# Antibody Fv designs against a FeoA-like domain

The target is the ferrous iron transporter FeoA-like domain-containing protein from Erysipelotrichaceae.

Target sequence: MPLTLADVGKAYTIVRITGKDEVRTHLRNLGFVENGIVSIVSSINGNLIVEVKDCRMAMNESLARRIMV

Starting Fv, numbered sequentially along each chain: VH: EVQLVESGGDLVKPGGSLKLSCAASGFTFNRYFMSWVRQTPDKRLEWVATIDPVLDSTYYPDSVKGRFTISRDNAKNTLYLQMSSLKSEDSAMYYCARDGIGPPYGMDYWGQGTLVTVSA VL: DIVMTQSPSSLTVTAGEKVTMSCTSSQSLYQSKNKKNFLTWYQQKPGQPPKVLIYWASNRASGVPDRFTGSGSGTDFTLTISSVQAEDLAVYYCQNYNPFQSTFGGGTKLELK

Backbone model:
């Protein structure tokens, strides 16, 4: 499922990253890799705050939909 | 051991510009959201900017949008606020603040502030 | 923008008294995905920057004494100090905690007789 449908506070394993090569490369450079662990810290007005490798970042839904868990 | 030290506050005329700096130490700066919050002479608090540690996405209230630019240099552990088109309403103590986005769901460390006075 | 309103603007009490102060918001602070009210209380002592006291309306931050209790939900929130100490002299602020669009209440100043 897309990360945007995941529950807050649960750890998920990334199964794949979708989208064009530029998007996939961008997400990989941010630390989103297959078999990596990701969680949602919060969601406020369509902005997700996500955590990967102890780094927290804000991400819009368009980008977060590319992360399949 | 977390320290935030603001600098660059000054007396400026309306329409002027000013750049504030915040030196951070005692934590992994590039993992934290950072914010500027100002306290006006009547002691009201106003959030003025937030910057994402990874994507460098920036957020502002309408009162400063288009006039203020938050930025960061993760290599220097430094946060900036570029202010332009300054108004008397912008006179305040400007605090640099850390926001972990998790517990305690707030700005958990603040600097001592730097004073900005906008006066004709 | 969510407007935060605090009352009273100031309180004068004797040490050991119970103090209650109010914070109301123009819209609910409940975030359904998190199942929490994103209401944060700050304490600002004279000459110091603000310090987080309570988050999620009722959770004490690390190192905050048990005499501080946050309560309420939705739009109505309360901070209670069960037995005021001399070191509690401060202004107390509530915040609609939103890193993308935070707003603060006007503050409640606590003074001792």
């Amino acid at each position: 499922m897309p990360l945007t449908l995941a529950d807050v506070g649960k750890a998920y394993t990334i199964v794949r990253i979708t989208g064009k090569d530029e998007v996939r490369t961008h997400l990989r450079n941010l630390g989103f890799v297959e078999n990596g662990i990701v969680s949602i810290v919060s969601s406020i007005n369509g902005n997700l705050i996500v955590e990967v490798k102890d780094c927290r970042m804000a991400m819009n839904e368009s980008l977060a939909r590319r992360i399949m868990v | 051991e977390v320290q935030l030290v603001e600098s660059g506050g000054d007396l400026v005329k309306p329409g002027g510009s000013l750049k504030l700096s915040c030196a951070a130490s005692g934590f992994t700066f590039n993992r934290y959201f950072m914010s500027w919050v100002r306290q006006t002479p009547d002691k009201r608090l106003e959030w003025v900017a937030t910057i994402d540690p990874v994507l460098d996405s920036t957020y502002y209230p309408d009162s400063v949008k288009g006039r203020f630019t938050i930025s960061r240099d993760n290599a220097k552990n430094t946060l900036y606020l570029q202010m332009s088109s300054l108004k008397s309403e912008d006179s305040a103590m400007y605090y640099c603040a850390r926001d972990g986005i998790g517990p305690p769901y707030g700005m958990d460390y603040w600097g001592q502030g730097t004073l900005v006075t906008v006066s004709a | 923008d969510i407007v935060m309103t605090q009352s009273p603007s100031s309180l004068t009490v004797t040490a050991g008294e119970k103090v209650t102060m109010s914070c109301t918001s123009s819209q609910s602070l409940y975030q359904s995905k998190n199942k929490k009210n994103f209401l944060t209380w700050y304490q600002q002592k004279p000459g110091q920057p603000p310090k987080v006291l309570i988050y999620w309306a009722s959770n004490r931050a690390s190192g905050v004494p048990d005499r501080f209790t946050g309560s309420g939900s939705g739009t109505d929130f309360t901070l209670t100090i069960s037995s005021v100490q001399a070191e509690d002299l401060a202004v107390y602020y509530c915040q609609n905690y939103n890193p993308f669009q935070s707003t603060f209440g006007g503050g409640t100043k606590l003074e001792l007789k």

All structures and outcomes here come from computation, and none from experiment.

## Heavy-chain I101Y and light-chain N34Y

Bearing heavy-chain I101Y and light-chain N34Y, the binder is predicted to bind far less strongly than the starting Fv, which is the initial template. Originally, heavy-chain Ile101 in CDR-H3 packs against target Ile49, while light-chain Asn34 in CDR-L1 touches target Ser42 and hydrogen-bonds to the Ser43 backbone. With the tyrosines, the complex cannot be modelled reliably. One or both rings may be too bulky, and the template is unchanged.

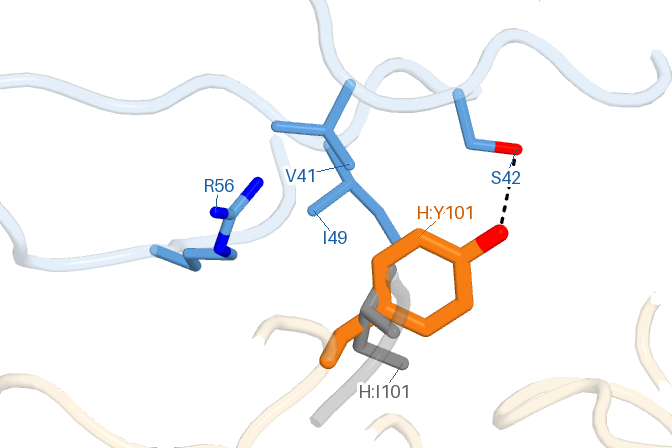
Heavy-chain I101Y near target Val41, Ser42, Ile49 and Arg56, with the old side chain gray, the new one orange and the target blue. The close-ups each come from a single predicted structure, whose polar contacts are dashed; the description keeps to bonds found in a majority of the models.

## Heavy-chain I101V

The predicted binding call for heavy-chain I101V is a gain. Valine keeps the contact with target Ile49 and adds one with Arg56, while light-chain Asn34 now reaches target Val8. Being one carbon shorter than isoleucine but still branched and nonpolar, it may let the loop settle more snugly. This design becomes the template.

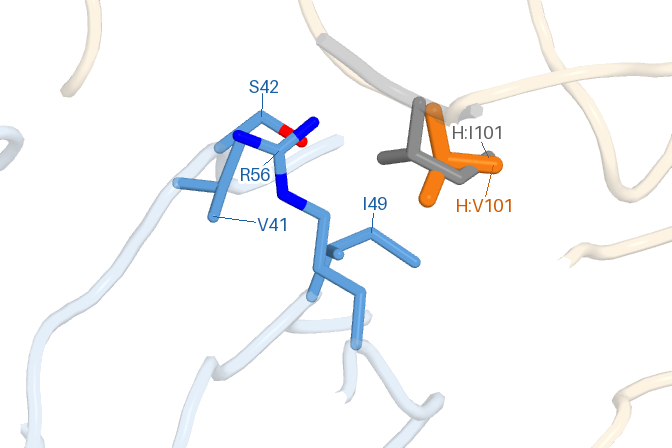
Heavy-chain I101V beside target Val41, Ser42, Ile49 and Arg56.

## Light-chain Q31D and F38Q

With light-chain Q31D and F38Q, predicted affinity falls sharply. In the template's CDR-L1, Gln31 lies against target Ile44 and hydrogen-bonds to both the backbone and side chain of Asn45, and Phe38 covers target Ser42 and Ile44. The new residues only graze this stretch. A shorter reach at 31 and the loss of a nonpolar ring at 38 could each contribute. Neither replacement is kept.

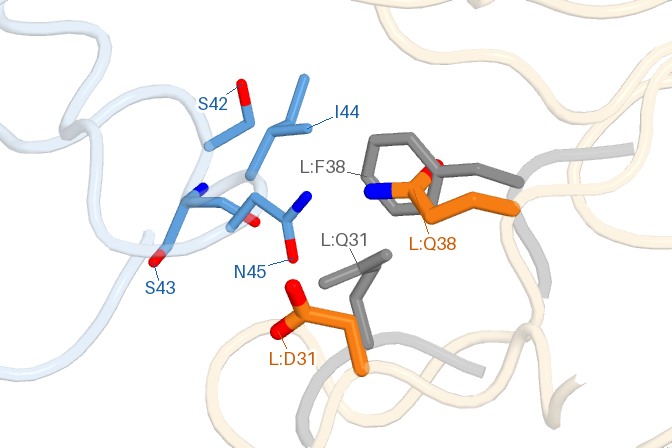
Light-chain Q31D and F38Q along target Ser42, Ser43, Ile44 and Asn45.

## Light-chain N34D

Light-chain N34D is probably a neutral change for predicted binding. Aspartate, similar in shape to asparagine, preserves the contacts with target Val8 and Ser42 and the hydrogen bond to the Ser43 backbone. Lacking an amide donor, it gives up a bond to the target Val41 backbone. New packing on Ser43, and between light-chain Tyr97 and target Ile44, may compensate. The template retains Asn34.

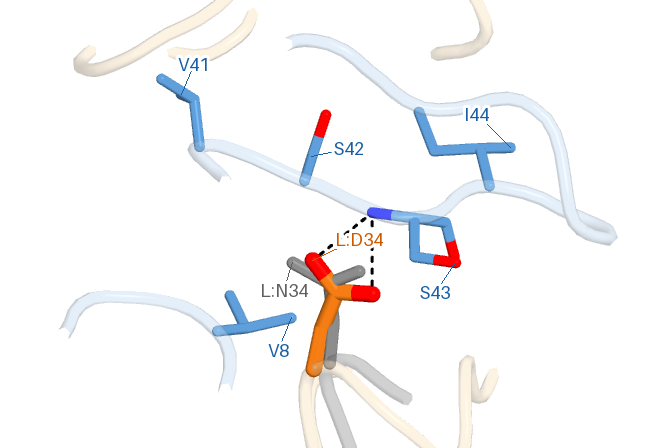
Light-chain N34D with target Val8, Val41, Ser42, Ser43 and Ile44.

## Heavy-chain Y105F and light-chain N34D

In the variant combining heavy-chain Y105F and light-chain N34D, the modelled interaction is strengthened. Asp34 makes the same trade as before, and heavy-chain Asp52 gains contact with target Met57. Phe105 in CDR-H3, like the tyrosine it replaces, only brushes target Val41 and Ser42. Since N34D alone is neutral, the gain seems to need removal of the tyrosine hydroxyl, though the contacts at 105 do not show why. Both replacements enter the template.

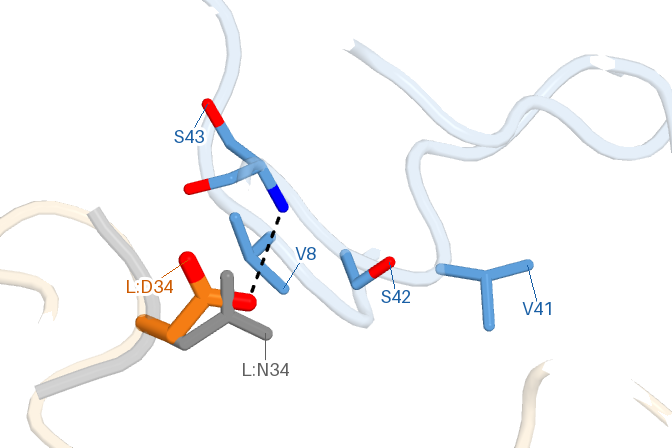
Light-chain N34D against target Val8, Val41, Ser42 and Ser43.

## Heavy-chain V54I and P103K

For binding to the target, heavy-chain V54I with P103K is predicted to be strongly detrimental. Ile54 in CDR-H2 keeps valine's contact with target Met57 and adds Leu30. Pro103 in CDR-H3 has no lasting target contact, whereas Lys103 forms a salt bridge with target Glu51 but also presses against the positively charged Arg56. Heavy-chain Val101 swaps its packing on that arginine for a backbone hydrogen bond. Charge repulsion or lost proline rigidity may outweigh the new contacts, and the pair is dropped.

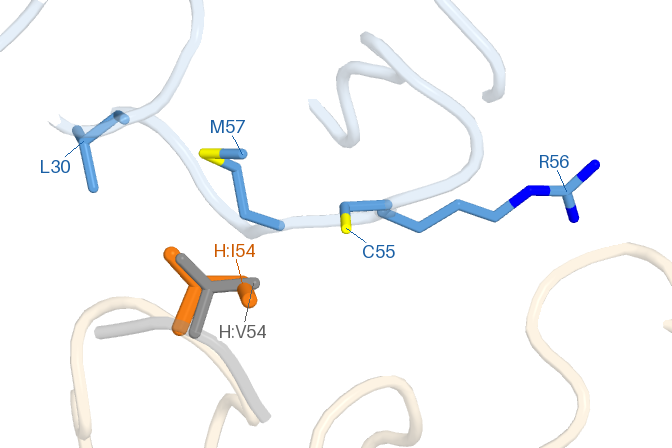
Heavy-chain V54I near target Leu30, Cys55, Arg56 and Met57.

## Heavy-chain D52V

Carrying heavy-chain D52V, the binder is expected to bind less strongly. Asp52 in CDR-H2 rests on target Met57 and hydrogen-bonds to the backbone of Ala58. Valine merely touches Ala58, and a new contact between heavy-chain Val54 and target Leu30 does not make up the difference. The exposed backbone of this target strand appears to need a polar partner, so Asp52 stays.

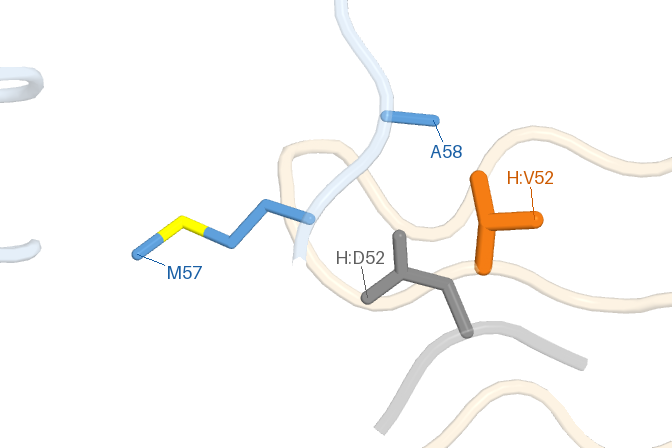
Heavy-chain D52V next to target Met57 and Ala58.

## Heavy-chain V54I and light-chain F100L

The computed call for heavy-chain V54I with light-chain F100L is a gain in binding. The longer Ile54 reaches target Cys55 as well as Met57, and heavy-chain Leu55 also picks up Met57. In CDR-L3, Leu100 keeps phenylalanine's contacts with target Asn47 and Ala58 but loses Ile49, as does heavy-chain Phe33.

Fuller nonpolar packing around Met57 may help, although the two replacements cannot be separated. The result also points toward P103K as the liability in the earlier V54I design. Both replacements join the template.

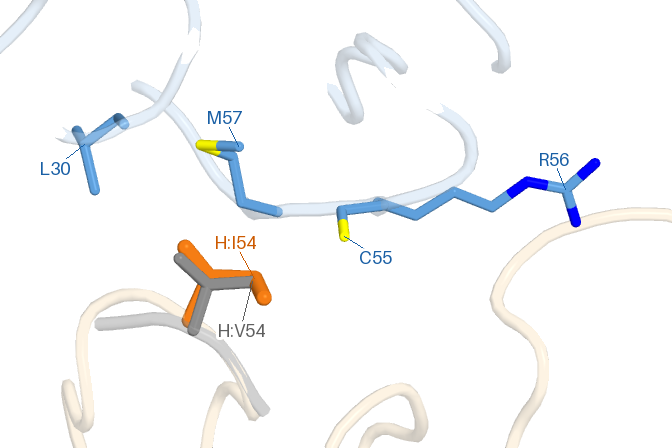
Heavy-chain V54I among target Leu30, Cys55, Arg56 and Met57.

## Heavy-chain Y59Q and F105L

When heavy-chain Y59Q and F105L are introduced, modelled affinity drops steeply. Tyr59 in CDR-H2 lightly touches target Ala58, and Phe105 skims target Val41 and Ser42. Neither new residue holds a contact, and light-chain Pro99 takes over from Tyr97 on target Ile44. These small changes hardly explain so large a loss, so the rings may instead support the binder's loops. The template keeps both.

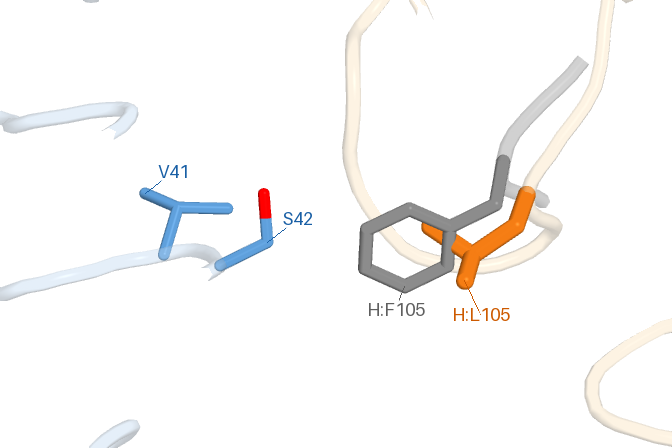
Heavy-chain F105L near target Val41 and Ser42.

## Light-chain D34M

Light-chain D34M probably makes a much worse binder, according to the prediction. Methionine still contacts target Val8, Ser42 and Ser43, but aspartate's hydrogen bond to the Ser43 backbone is gone, and light-chain Phe38 loses target Ser42. Packing alone seems a poor substitute for a short polar group at this strand edge. Asp34 remains.

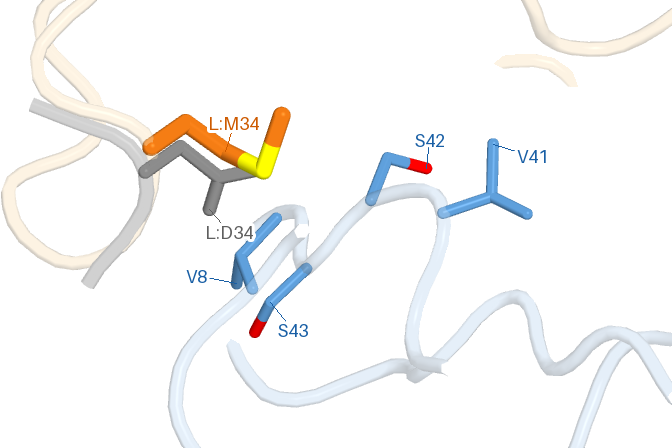
Light-chain D34M with target Val8, Val41, Ser42 and Ser43.

## Light-chain Y97F and N98D

In the light-chain Y97F and N98D variant, the predicted interaction is greatly weakened. Both CDR-L3 positions stay on target Ile44, and Asp98 adds a hydrogen bond to Asn45, but the binder's pose shifts. Heavy-chain Asp52 loses target Met57 and its bond to the Ala58 backbone, while heavy-chain Arg31 moves onto those residues. The rearranged interface appears less favorable, and either replacement could be behind it. Neither is adopted.

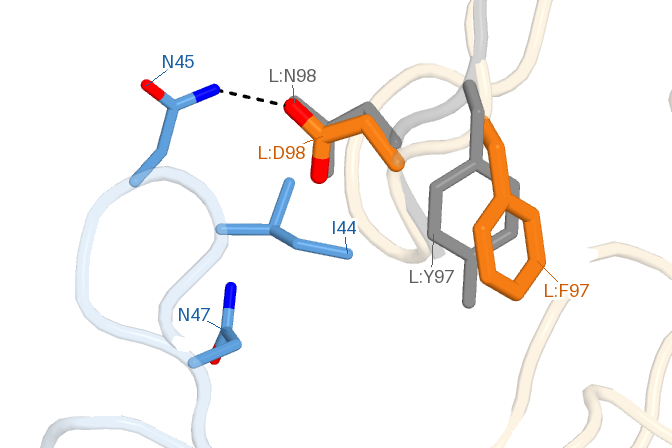
Light-chain Y97F and N98D near target Ile44, Asn45 and Asn47, with the old binder overlaid on the new pose.

## Heavy-chain F105P and light-chain D34N

Heavy-chain F105P with light-chain D34N is computed to be detrimental to binding. Proline loses phenylalanine's faint contact with target Val41 and Ser42. Asn34 keeps Ser42 and the bond to the Ser43 backbone, but no longer packs against target Val8 or Ser43. Asparagine and aspartate were interchangeable earlier, so proline, which removes a ring and constrains CDR-H3, is the likelier cause. The template is unchanged.

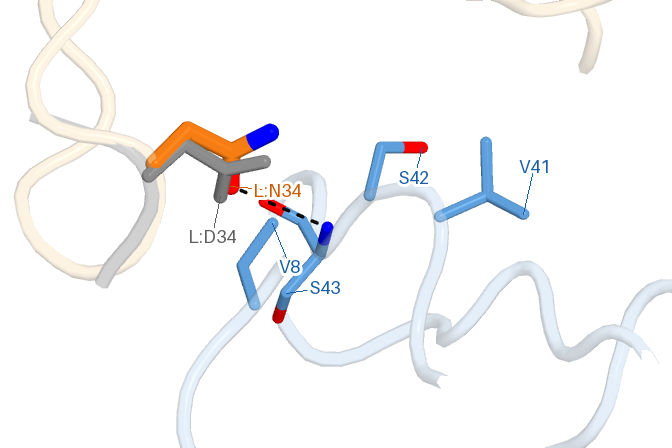
Light-chain D34N beside target Val8, Val41, Ser42 and Ser43.

## Heavy-chain L55M

With the heavy-chain L55M replacement, the binder is predicted to bind more strongly. Leucine and methionine at this CDR-H2 position both contact target Leu30 and Met57, so no new partner accounts for the gain. The flexible, unbranched methionine may fit this nonpolar patch between helix and strand more closely. Met55 is carried into the template.

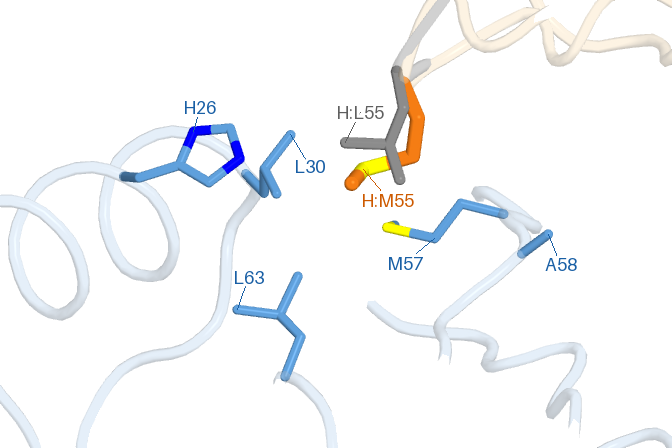
Heavy-chain L55M among target His26, Leu30, Met57, Ala58 and Leu63.

## Heavy-chain G100D and light-chain Q31D

The modelled binding call for heavy-chain G100D with light-chain Q31D is a large loss. In CDR-H3, Asp100 retains glycine's backbone hydrogen bond to target Arg56 and adds a salt bridge. Light-chain Asp31, however, again gives up glutamine's packing on target Ile44 and both bonds to Asn45. Two poor designs now share this change, which suggests that glutamine's reach matters, though a cost from replacing glycine remains possible. Both replacements are discarded.

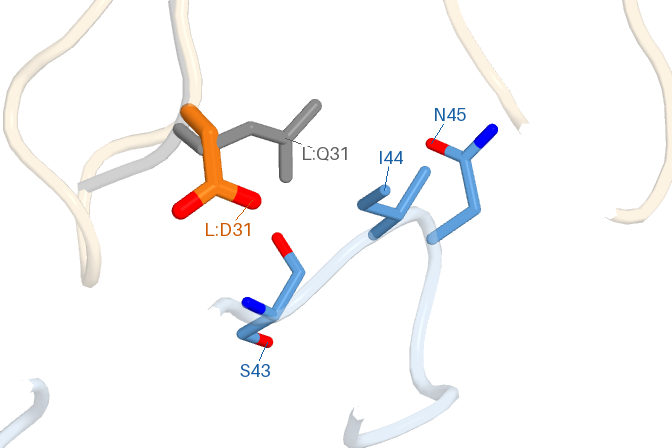
Light-chain Q31D facing target Ser43, Ile44 and Asn45.

## Heavy-chain F33S and light-chain L100V

Once heavy-chain F33S and light-chain L100V are made, expected affinity falls a long way. Phe33 in CDR-H1 covers target Met57 and Ala58, whereas serine scarcely reaches Ala58. Val100 keeps leucine's contact with target Asn47 but loses Ala58. The pose shifts, and heavy-chain Asp52 loses its bond to the Ala58 backbone. Shrinking both side chains probably leaves this strand with too little support, and the template stands.

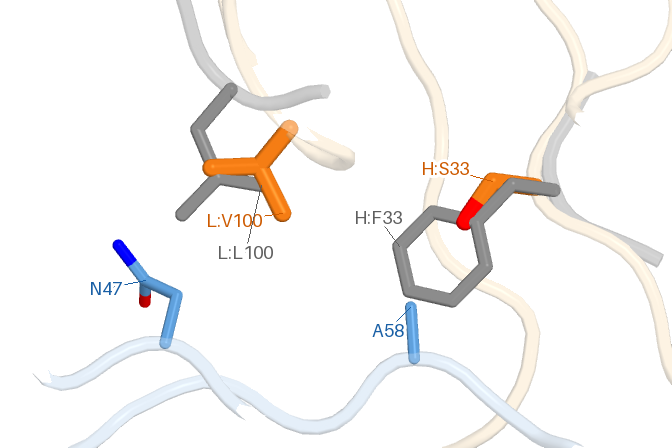
Heavy-chain F33S and light-chain L100V near target Asn47 and Ala58, with the old binder overlaid on the new pose.

## Light-chain N98Q

Light-chain N98Q probably gives a far worse binder in the model. Glutamine keeps asparagine's contact with target Ile44 and even adds a hydrogen bond to Asn45, so the contacts leave the loss unexplained. Asparagine may suit the conformation of CDR-L3 better, and it is retained.

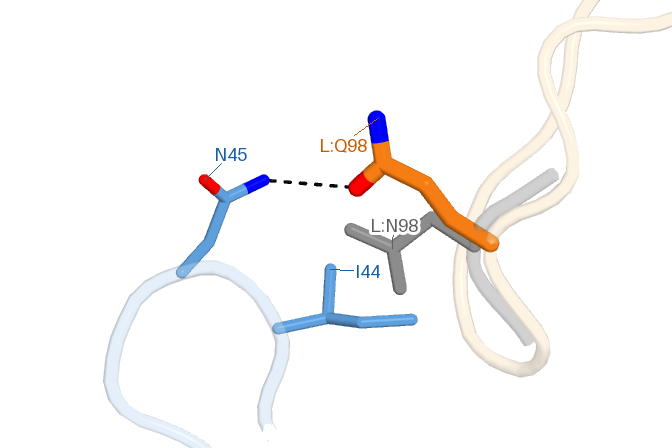
Light-chain N98Q beside target Ile44 and Asn45.

## Light-chain F38H and N98F

In the variant with light-chain F38H and N98F, the computed interaction is much weaker. His38 keeps target Ile44 but loses Ser42, while Phe98 adds target Asn47 to its Ile44 contact. Light-chain Gln31 loses both hydrogen bonds to target Asn45. A more polar ring at 38, extra bulk at 98, or both may disturb the fit around this target loop. Neither replacement is kept.

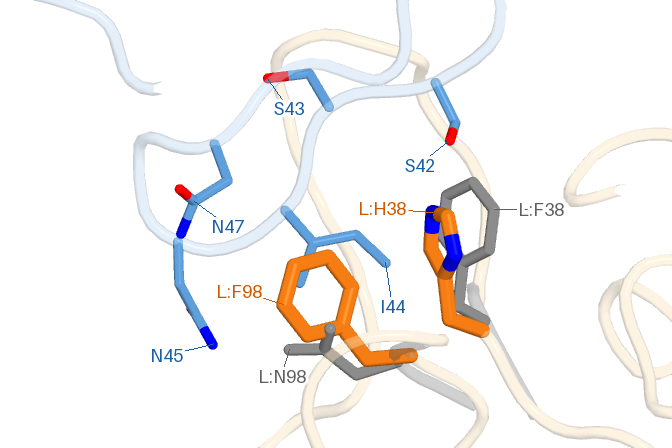
Light-chain F38H and N98F around target Ser42, Ser43, Ile44, Asn45 and Asn47.

## The resulting design and what the predictions favor

The best design overall carries heavy-chain V54I, L55M, I101V and Y105F with light-chain N34D and F100L. It is predicted to bind far better than the starting Fv, and its interface is modelled with confidence.

Final sequence: VH: EVQLVESGGDLVKPGGSLKLSCAASGFTFNRYFMSWVRQTPDKRLEWVATIDPIMDSTYYPDSVKGRFTISRDNAKNTLYLQMSSLKSEDSAMYYCARDGVGPPFGMDYWGQGTLVTVSA VL: DIVMTQSPSSLTVTAGEKVTMSCTSSQSLYQSKDKKNFLTWYQQKPGQPPKVLIYWASNRASGVPDRFTGSGSGTDFTLTISSVQAEDLAVYYCQNYNPLQSTFGGGTKLELK

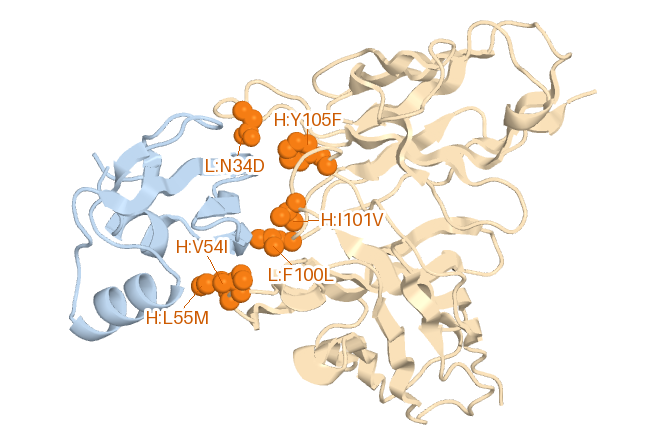
The whole final complex, with the target pale blue, the binder pale orange and side chains that differ from the start shown as orange spheres.

Around target Leu30 and Cys55 to Ala58, the predictions favor nonpolar packing from heavy-chain Phe33, Ile54 and Met55 and light-chain Leu100, with heavy-chain Asp52 bonding to the Ala58 backbone. In CDR-H3 they prefer a compact valine at 101 against target Ile49 and Arg56, and phenylalanine at 105 beside Val41.

Along target Ser42 to Asn45, they favor a short polar residue at light-chain 34, aspartate or asparagine, to bond to the Ser43 backbone. Light-chain Gln31 reaches target Asn45, while light-chain Phe38, Tyr97 and Asn98 surround Ile44.

The models argue against trading those backbone hydrogen bonds for nonpolar contact, or altering light-chain Asn98. Evidence from paired replacements also cautions against shortening light-chain Gln31, removing the aromatic rings, and placing a positive charge beside target Arg56. An added salt bridge or hydrogen bond does not by itself signal stronger predicted binding.